Researcher: A tyrosine in one of the target's loops lies against both the framework and CDR2 of this nanobody. The target is a phage antirepressor KilAC domain-containing protein from Morganellaceae, possibly just one domain of it.

Target: MKPHKSKHLNELATQKALCITDAAKSLQMKPKAIFSWLQGHDWIYRRIGGKSWVGYQDKIKQDLIKHKVTVVARNDGSEKLTEQVRITPKGLSKLSILVNATC

Starting nanobody: QVQLVESGGGLVQAGGSLRLSCAASGIFQKTQKFAWYRQDPGKQRALVARINVMQVNMYDDSVKGRFTISRDNAKNTVHLQMNSLKPEDTAVYYCNAKKVEYSNSYWGQGTQVTVSS

Backbone model:
């Protein structure tokens, strides 16, 4: 019964990476706290006029963050690319250490 | 003890220039990073530019070539030179400083920049 969008996806490659909200749950943090931490420690930022969070390139190169790209069909039949920051398993492990150490 | 005081905002016509300044007091000799952010009504703060102690900088794509971030370690100040201003540059601009990689950020109160057409 599965999603029509999967024909172009690397879903298996991203199945362990968590959205930021789920990473917060795993770390027992409130969503506001994890977003504030990630922004304040240069893991994520907003572009001017941007609608979504963007990961810094050095964090992506270190395999701490990745972007999940999804193709969404629009009402007019065109396709829209959406991006969402995901925390990798390596990123989650490092974040767990860093968040506990900043006390 | 740690305070960031912004200045240099105001009203300017499109095509004009402004120079934002941020004076830091306290322990900013250890500051690892200064940044300028802006906030539009109803939106999250967006990164405009940042500069580290080694003078490595980064700019939002929309301001590259028009804005220049600089820091003066002797005066413990950071500046944002804003040239070729456009109405879409209108926002409240905030100075931000981080002392060490995992420390809390310090924020200024913001300075209004308004660019009329």
């Amino acid at each position: 019964m599965k999603p029509h969008k999967s024909k172009h996806l690397n879903e298996l490659a991203t199945q362990k990476a968590l959205c930021i909200t789920d990473a917060a749950k795993s770390l027992q943090m409130k969503p506001k706290a994890i977003f504030s931490w990630l922004q304040g420690h240069d893991w994520i930022y907003r572009r001017i006029g941007g609608k979504s969070w963007v990961g810094y390139q050095d964090k992506i190169k270190q395999d701490l963050i990745k972007h999940k790209v999804t193709v969404v069909a629009r009402n007019d039949g065109s396709e829209k690319l959406t991006e969402q920051v995901r925390i990798t398993p390596k990123g989650l492990s490092k974040l767990s250490i860093l968040v506990n150490a900043t006390c | 003890q740690v305070q960031l005081v912004e200045s240099g905002g105001g009203l300017v016509q499109a095509g004009g220039s402004l120079r934002l300044s941020c004076a830091a007091s306290g322990i900013f000799q250890k500051t690892q990073k200064f940044a300028w952010y802006r906030q539009d009504p109803g939106k999250q703060r967006a990164l405009v530019a940042r500069i580290n102690v080694m003078q490595v900088n980064m700019y939002d794509d929309s301001v590259k070539g028009r804005f220049t971030i600089s820091r003066d370690n002797a005066k413990n100040t950071v500046h944002l030179q804003m040239n070729s201003l456009k109405p879409e540059d209108t926002a409240v601009y905030y100075c931000n400083a981080k002392k060490v990689e995992y420390s809390n950020s310090y924020w200024g109160q913001g300075t209004q920049v308004t660019v009329s057409s």

How do the two meet?

Modeller: All structures and binding changes here come from computation, with nothing measured at the bench. Numbering runs sequentially along each chain. That tyrosine is Y56, contacted by the binder's L47, R50 and M58. Binder R38, A46 and D60 lie against target I48, binder K33 pairs with target D42, and binder Y102 rests on target L98. Each variant is compared with the incumbent, the best design so far.

Researcher: What does S103D in CDR3 do?

Modeller: It is predicted to be neutral. The serine only grazes target H41, and the aspartate grazes G40 and H41, so the new charge finds no firm partner.

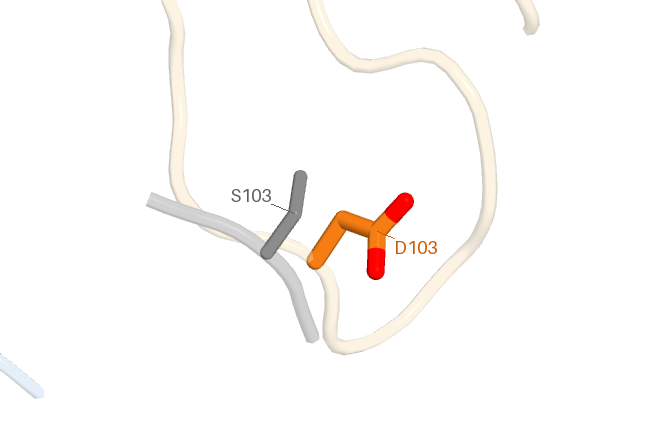
S103D has no target residue near enough to draw; close-ups show old side chains in gray, new ones in orange and target residues in blue. Here and below, any dashes link polar atoms that lie close in one sampled model; the text follows the consensus of the predictions, so the two can differ.

Researcher: And R50L with S105R?

Modeller: That gives a large predicted loss. R50 in CDR2 lies against target Y56, while S105 in CDR3 skims target G40. The variant has no reliable placement, so its contacts are unknown, and either mutation could be responsible.

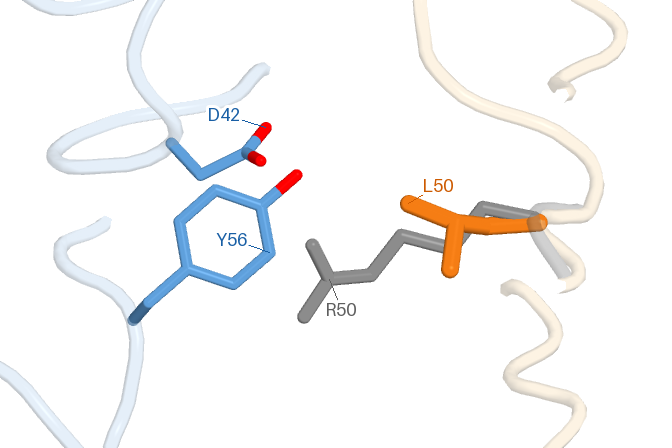
R50L, laid onto the incumbent's pose, with target D42 and Y56.

Researcher: What about M54Y in CDR2?

Modeller: Predicted affinity is essentially unchanged. Neither methionine nor tyrosine keeps a contact with the target, so the ring seems to have nothing to work on.

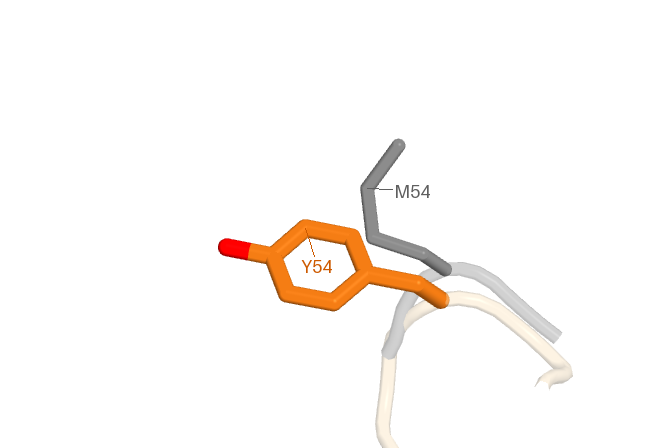
M54Y, with no target residue close enough to draw.

Researcher: How does R50L fare alone?

Modeller: Predicted affinity decreases sharply, and the binder again has no dependable pose. This mutation is therefore sufficient for the loss. Arginine can lay its flat, charged tip against a ring such as target Y56, and leucine probably lacks the reach and polarity for this spot.

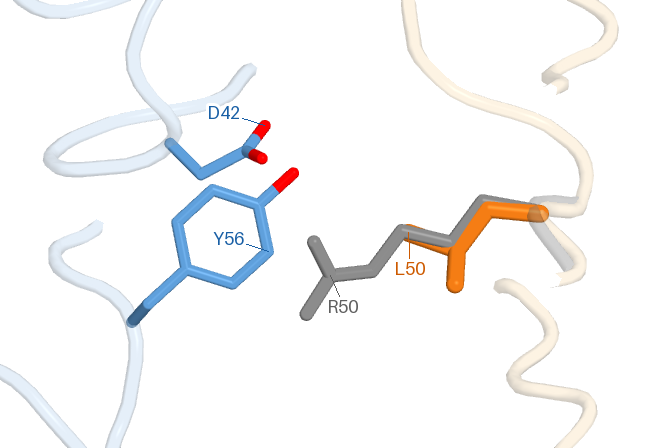
R50L alone, placed on the incumbent's pose beside target D42 and Y56.

Researcher: Suppose CDR3 takes Y102L and S105T.

Modeller: The predicted effect is neutral. Leucine keeps the tyrosine's contact with target L98 and adds a hydrogen bond from its backbone to H41, while threonine sits closer against target G40 than serine does. In this setting another hydrophobic side chain seems adequate at 102. The starting design remains the incumbent.

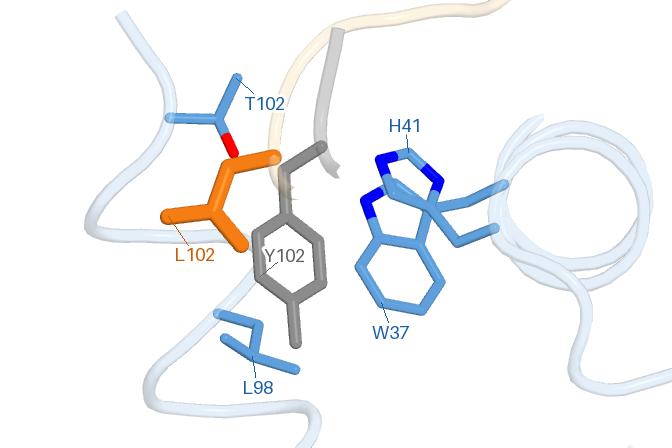
Y102L with target W37, H41, L98 and T102.

Researcher: What happens with R50Q and S105E?

Modeller: The modelled interaction gets much weaker. No convincing pose remains to replace the contacts of R50 with target Y56 and S105 with target G40. Glutamine is polar but uncharged, so the result fits a need for arginine, although S105E may contribute.

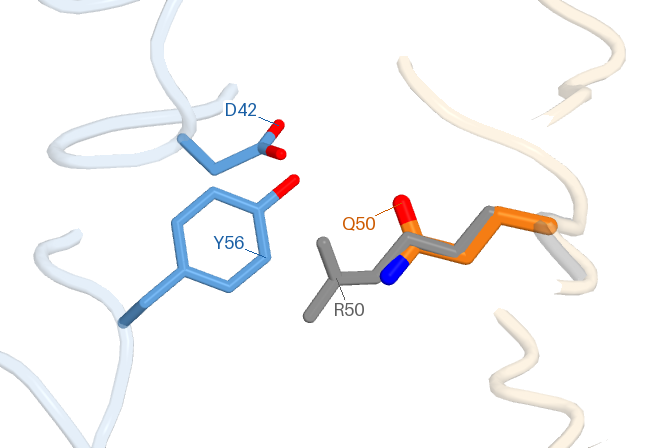
R50Q, superimposed on the incumbent's pose, with target D42 and Y56.

Researcher: Take V53I and M58D, both in CDR2.

Modeller: They bring a predicted gain and become the incumbent. Position 53 stays off the target. Binder M58 contacts target Y45 and Y56, whereas aspartate keeps Y56, leans on Q57 and hydrogen-bonds to its backbone. Binder V56 now meets target Q57 too, and binder N52 bonds to the target's own D58. Framework contacts with target R46 disappear, and binder R50 comes near the positive target K59. The aspartate's polar fit is a plausible cause, but it is not separated from V53I.

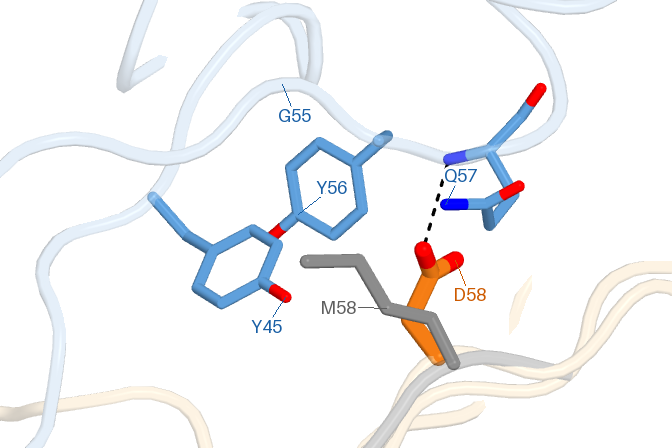
M58D, with the old binder laid onto the new pose, beside target Y45, G55, Y56 and Q57.

Researcher: On that background, what about R50L with Y102K?

Modeller: The pair is predicted to be strongly deleterious. In the incumbent, R50 contacts target Y56 and forms a salt bridge with target D58. Y102 now nestles against target W37, H41 and L98 and hydrogen-bonds to W43. Replacing both leaves no trustworthy pose, and the blame cannot be divided.

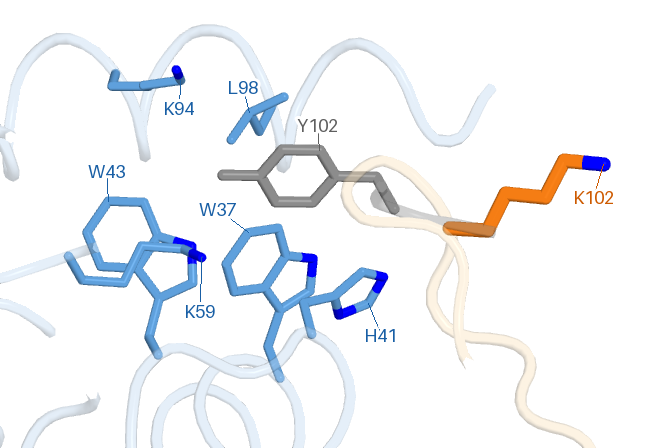
Y102K, laid onto the incumbent's pose, with target W37, H41, W43, K59, K94 and L98.

Researcher: And R50W with Y102V?

Modeller: The predicted loss is again large, with no settled pose. Tryptophan cannot reproduce arginine's salt bridge to target D58, and valine is probably too short to span target W37, H41 and L98. Either could account for the result.

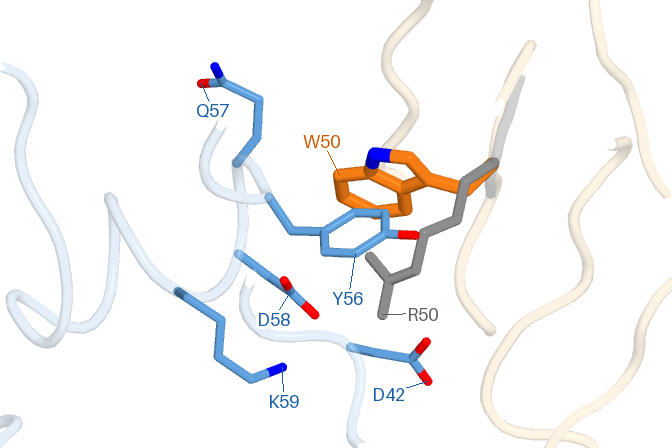
R50W, placed on the incumbent's pose, with target D42, Y56, Q57, D58 and K59.

Researcher: What does Y102R do by itself?

Modeller: Its predicted effect is strongly negative, so position 102 matters independently of R50. The binder cannot be placed with any assurance. Tyrosine occupies a largely hydrophobic patch with target K59 and K94 nearby, which likely makes a poor home for another positive charge.

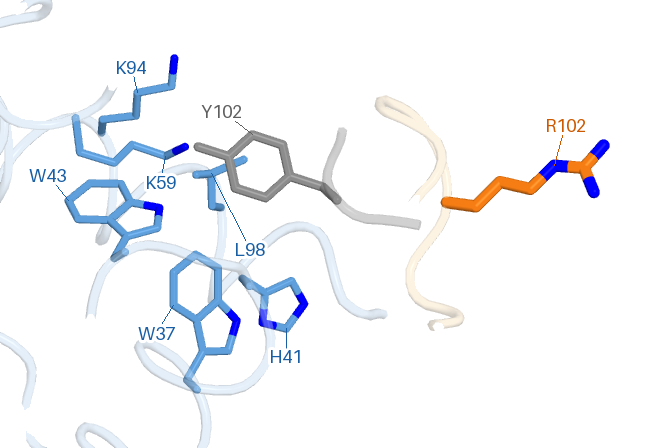
Y102R, superimposed on the incumbent's pose, with target W37, H41, W43, K59, K94 and L98.

Researcher: How about N57Q in CDR2 with Y102W?

Modeller: Predicted affinity decreases. The binder's asparagine brushes target Q57, and its replacement has no lasting contact. Tryptophan keeps target L98 but loses the tyrosine's packing against W37 and H41 and its bond to W43. The binder shifts, regaining a backbone bond to target R46 while N52 lets go of target D58. The larger ring may fit badly, though N57Q could share responsibility.

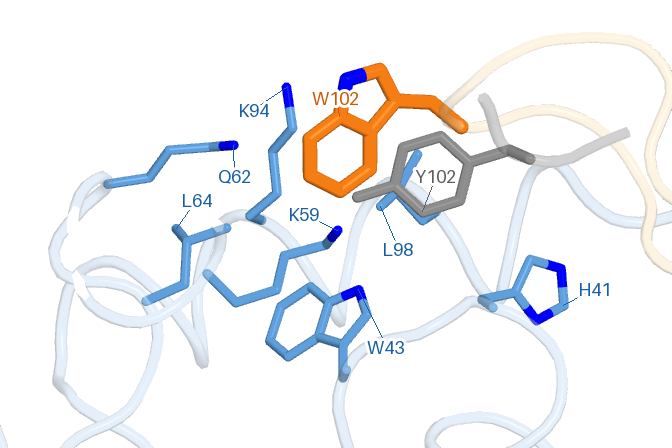
Y102W with target H41, W43, K59, Q62, L64, K94 and L98.

Researcher: What comes of M54N in CDR2 and V100L in CDR3?

Modeller: The modelled interaction gets stronger, and both mutations are carried forward. Neither position holds a contact with the target before or after. The only new feature puts binder E101 near the like-charged target D58, so the contacts do not explain the gain.

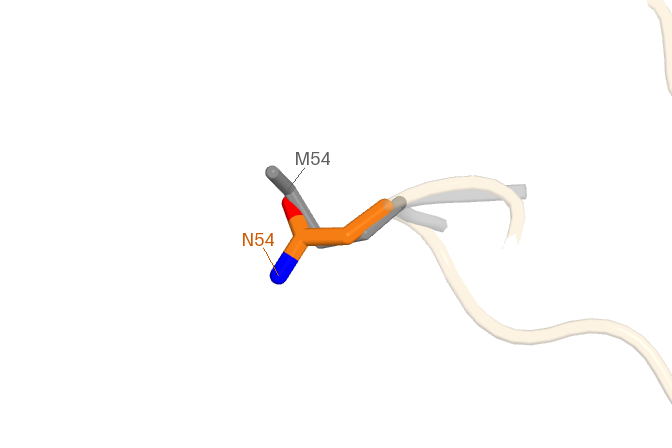
M54N, with no target residue within drawing distance.

Researcher: What about K33R in CDR1 with N104R in CDR3?

Modeller: This variant is predicted to be beneficial and becomes the incumbent. R33 keeps the lysine's salt bridge to target D42, though not its packing, and position 104 remains clear of the target. Binder R50 now packs and pairs with D42, while binder K98 loses its salt bridge there. The backbone of binder N57 also bonds to target Q57. A better arrangement of positive charges around D42 may be the reason, but neither mutation is isolated.

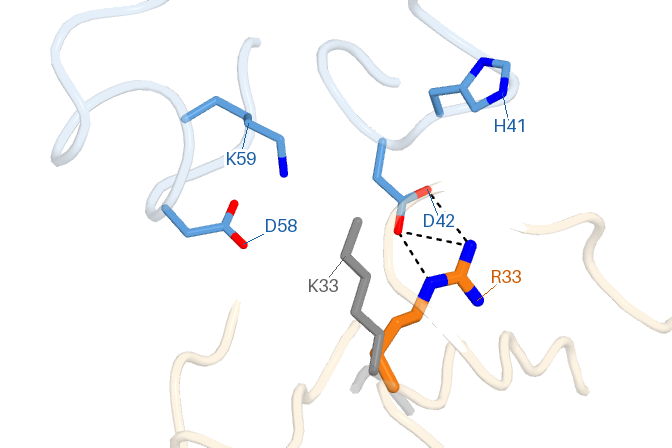
K33R with target H41, D42, D58 and K59.

Researcher: And V56I in CDR2 with E101R in CDR3?

Modeller: Together they give a large predicted loss. Valine only skims target Q57 and D58, and isoleucine rests against D58. Binder E101 has a salt bridge to target K59, whereas arginine merely brushes target H41. Neighbouring Y102 also comes away from target W37 and H41. Binder K98 regains target D42, apparently without compensating.

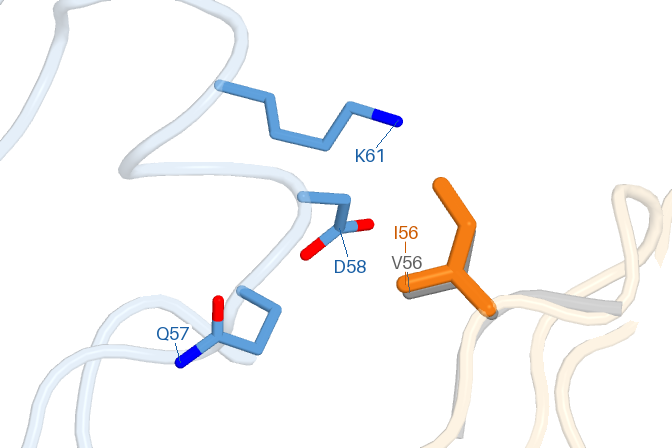
V56I in the variant that also carries E101R, with target Q57, D58 and K61.

Researcher: What does V56I do alone?

Modeller: Predicted affinity increases, making this the new incumbent. Isoleucine's extra carbon seems to turn glancing contacts with target Q57 and D58 into proper packing, even though hydrogen bonds from binder Q44 and N57 are lost. The comparison points to E101R as the cause of the preceding loss, probably because it reverses the charge facing target K59.

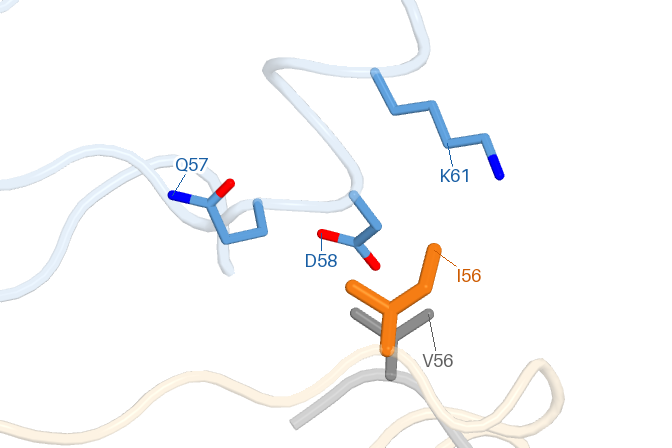
V56I alone, with target Q57, D58 and K61.

Researcher: Suppose that position changes again, with I56W and N57S.

Modeller: The modelled interaction becomes far weaker. Tryptophan contacts target Q57 but gives up D58, and serine loses the asparagine's light touch on target Q57. Binder N52 also drops its bond to target D58, and R50 no longer packs against target D42. The bulky ring may unsettle CDR2, although the serine's share is unknown.

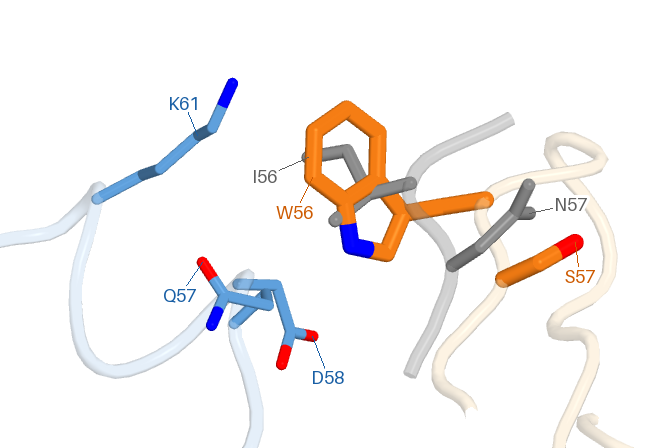
I56W and N57S with target Q57, D58 and K61.

Researcher: What about D58L on the binder?

Modeller: The predicted effect is negative. Leucine still contacts target Y56, but loses the packing against Q57 and cannot accept a hydrogen bond from its backbone. The pose moves, with new framework contacts to target Q39, R46 and W53, while binder N52 loses target D58. This supports the idea that the aspartate holds CDR2 in position.

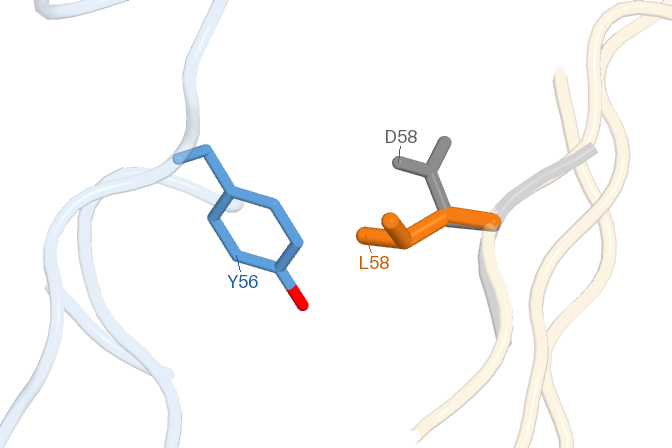
D58L, with the old binder laid onto the new pose, beside target Y56.

Researcher: How do N52D and Y59F in CDR2 fare?

Modeller: Predicted affinity stays about level, so the incumbent stands. Position 52 trades a hydrogen bond to target D58 for a like charge beside it, at surprisingly little apparent cost. Position 59 bonds to target Y45 through its backbone, which phenylalanine does equally well.

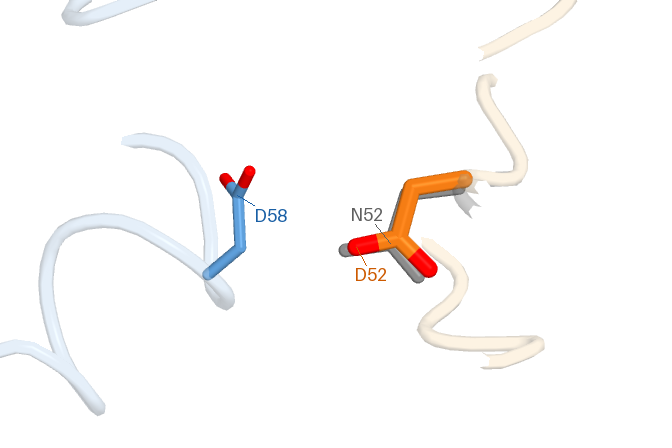
N52D with target D58.

Researcher: And Y59D with Y102A?

Modeller: That pair is predicted to be highly deleterious. Position 59 loses its backbone bond and only grazes target Y45. Y102 packs against target W37, H41, K94 and L98 and bonds to W43, whereas alanine just brushes G40 and H41. Emptying that patch is a likely cause, but Y59D may add to it.

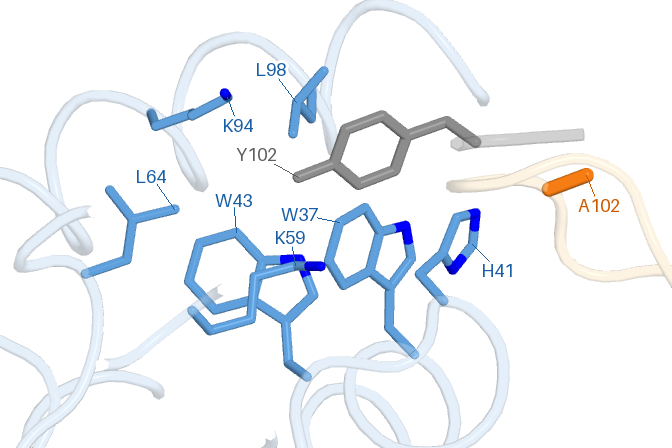
Y102A with target W37, H41, W43, K59, L64, K94 and L98.

Researcher: Which design comes out best overall?

Modeller: The one carrying K33R, V53I, M54N, V56I, M58D, V100L and N104R. It shows a large predicted gain over the start, and its interface is modelled with confidence.

Final nanobody: QVQLVESGGGLVQAGGSLRLSCAASGIFQKTQRFAWYRQDPGKQRALVARININQINDYDDSVKGRFTISRDNAKNTVHLQMNSLKPEDTAVYYCNAKKLEYSRSYWGQGTQVTVSS

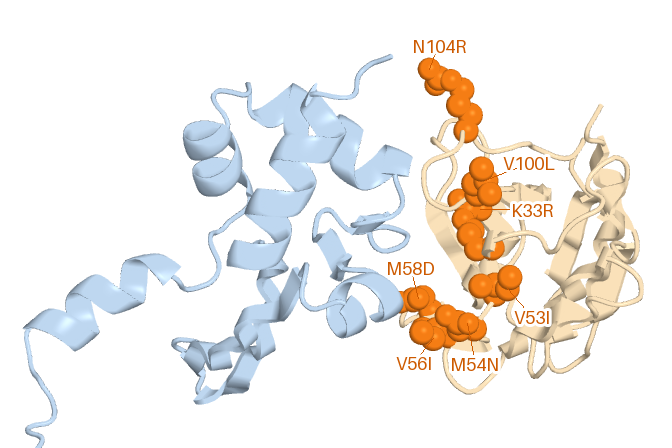
The final complex, with the target pale blue, the binder pale orange and side chains that differ from the start as orange spheres.

Researcher: What does this target want from a binder?

Modeller: The predictions favor arginine at binder position 50, lying against target Y56 and pairing with D42 and D58. Binder R33 and K98 also pair with D42 in the final design. Along target Y56, Q57 and D58, they favor aspartate at binder 58 for a hydrogen bond to the target's backbone, and isoleucine at binder 56 for packing.

In CDR3, they favor tyrosine at 102 against target W37, H41, K94 and L98, although leucine is tolerated in the starting background, and glutamate at 101 facing target K59. Binder R38, A46, L47 and D60 cover target I48, Y45 and Y56, and D61 pairs with target R47, but no variant tests those positions.

The predictions argue against replacing R50, putting arginine at 101 or 102, or putting leucine at 58. Tryptophan at 56 or 102, a small residue at 102 and aspartate at 59 also look unfavorable, though each appears only alongside another mutation.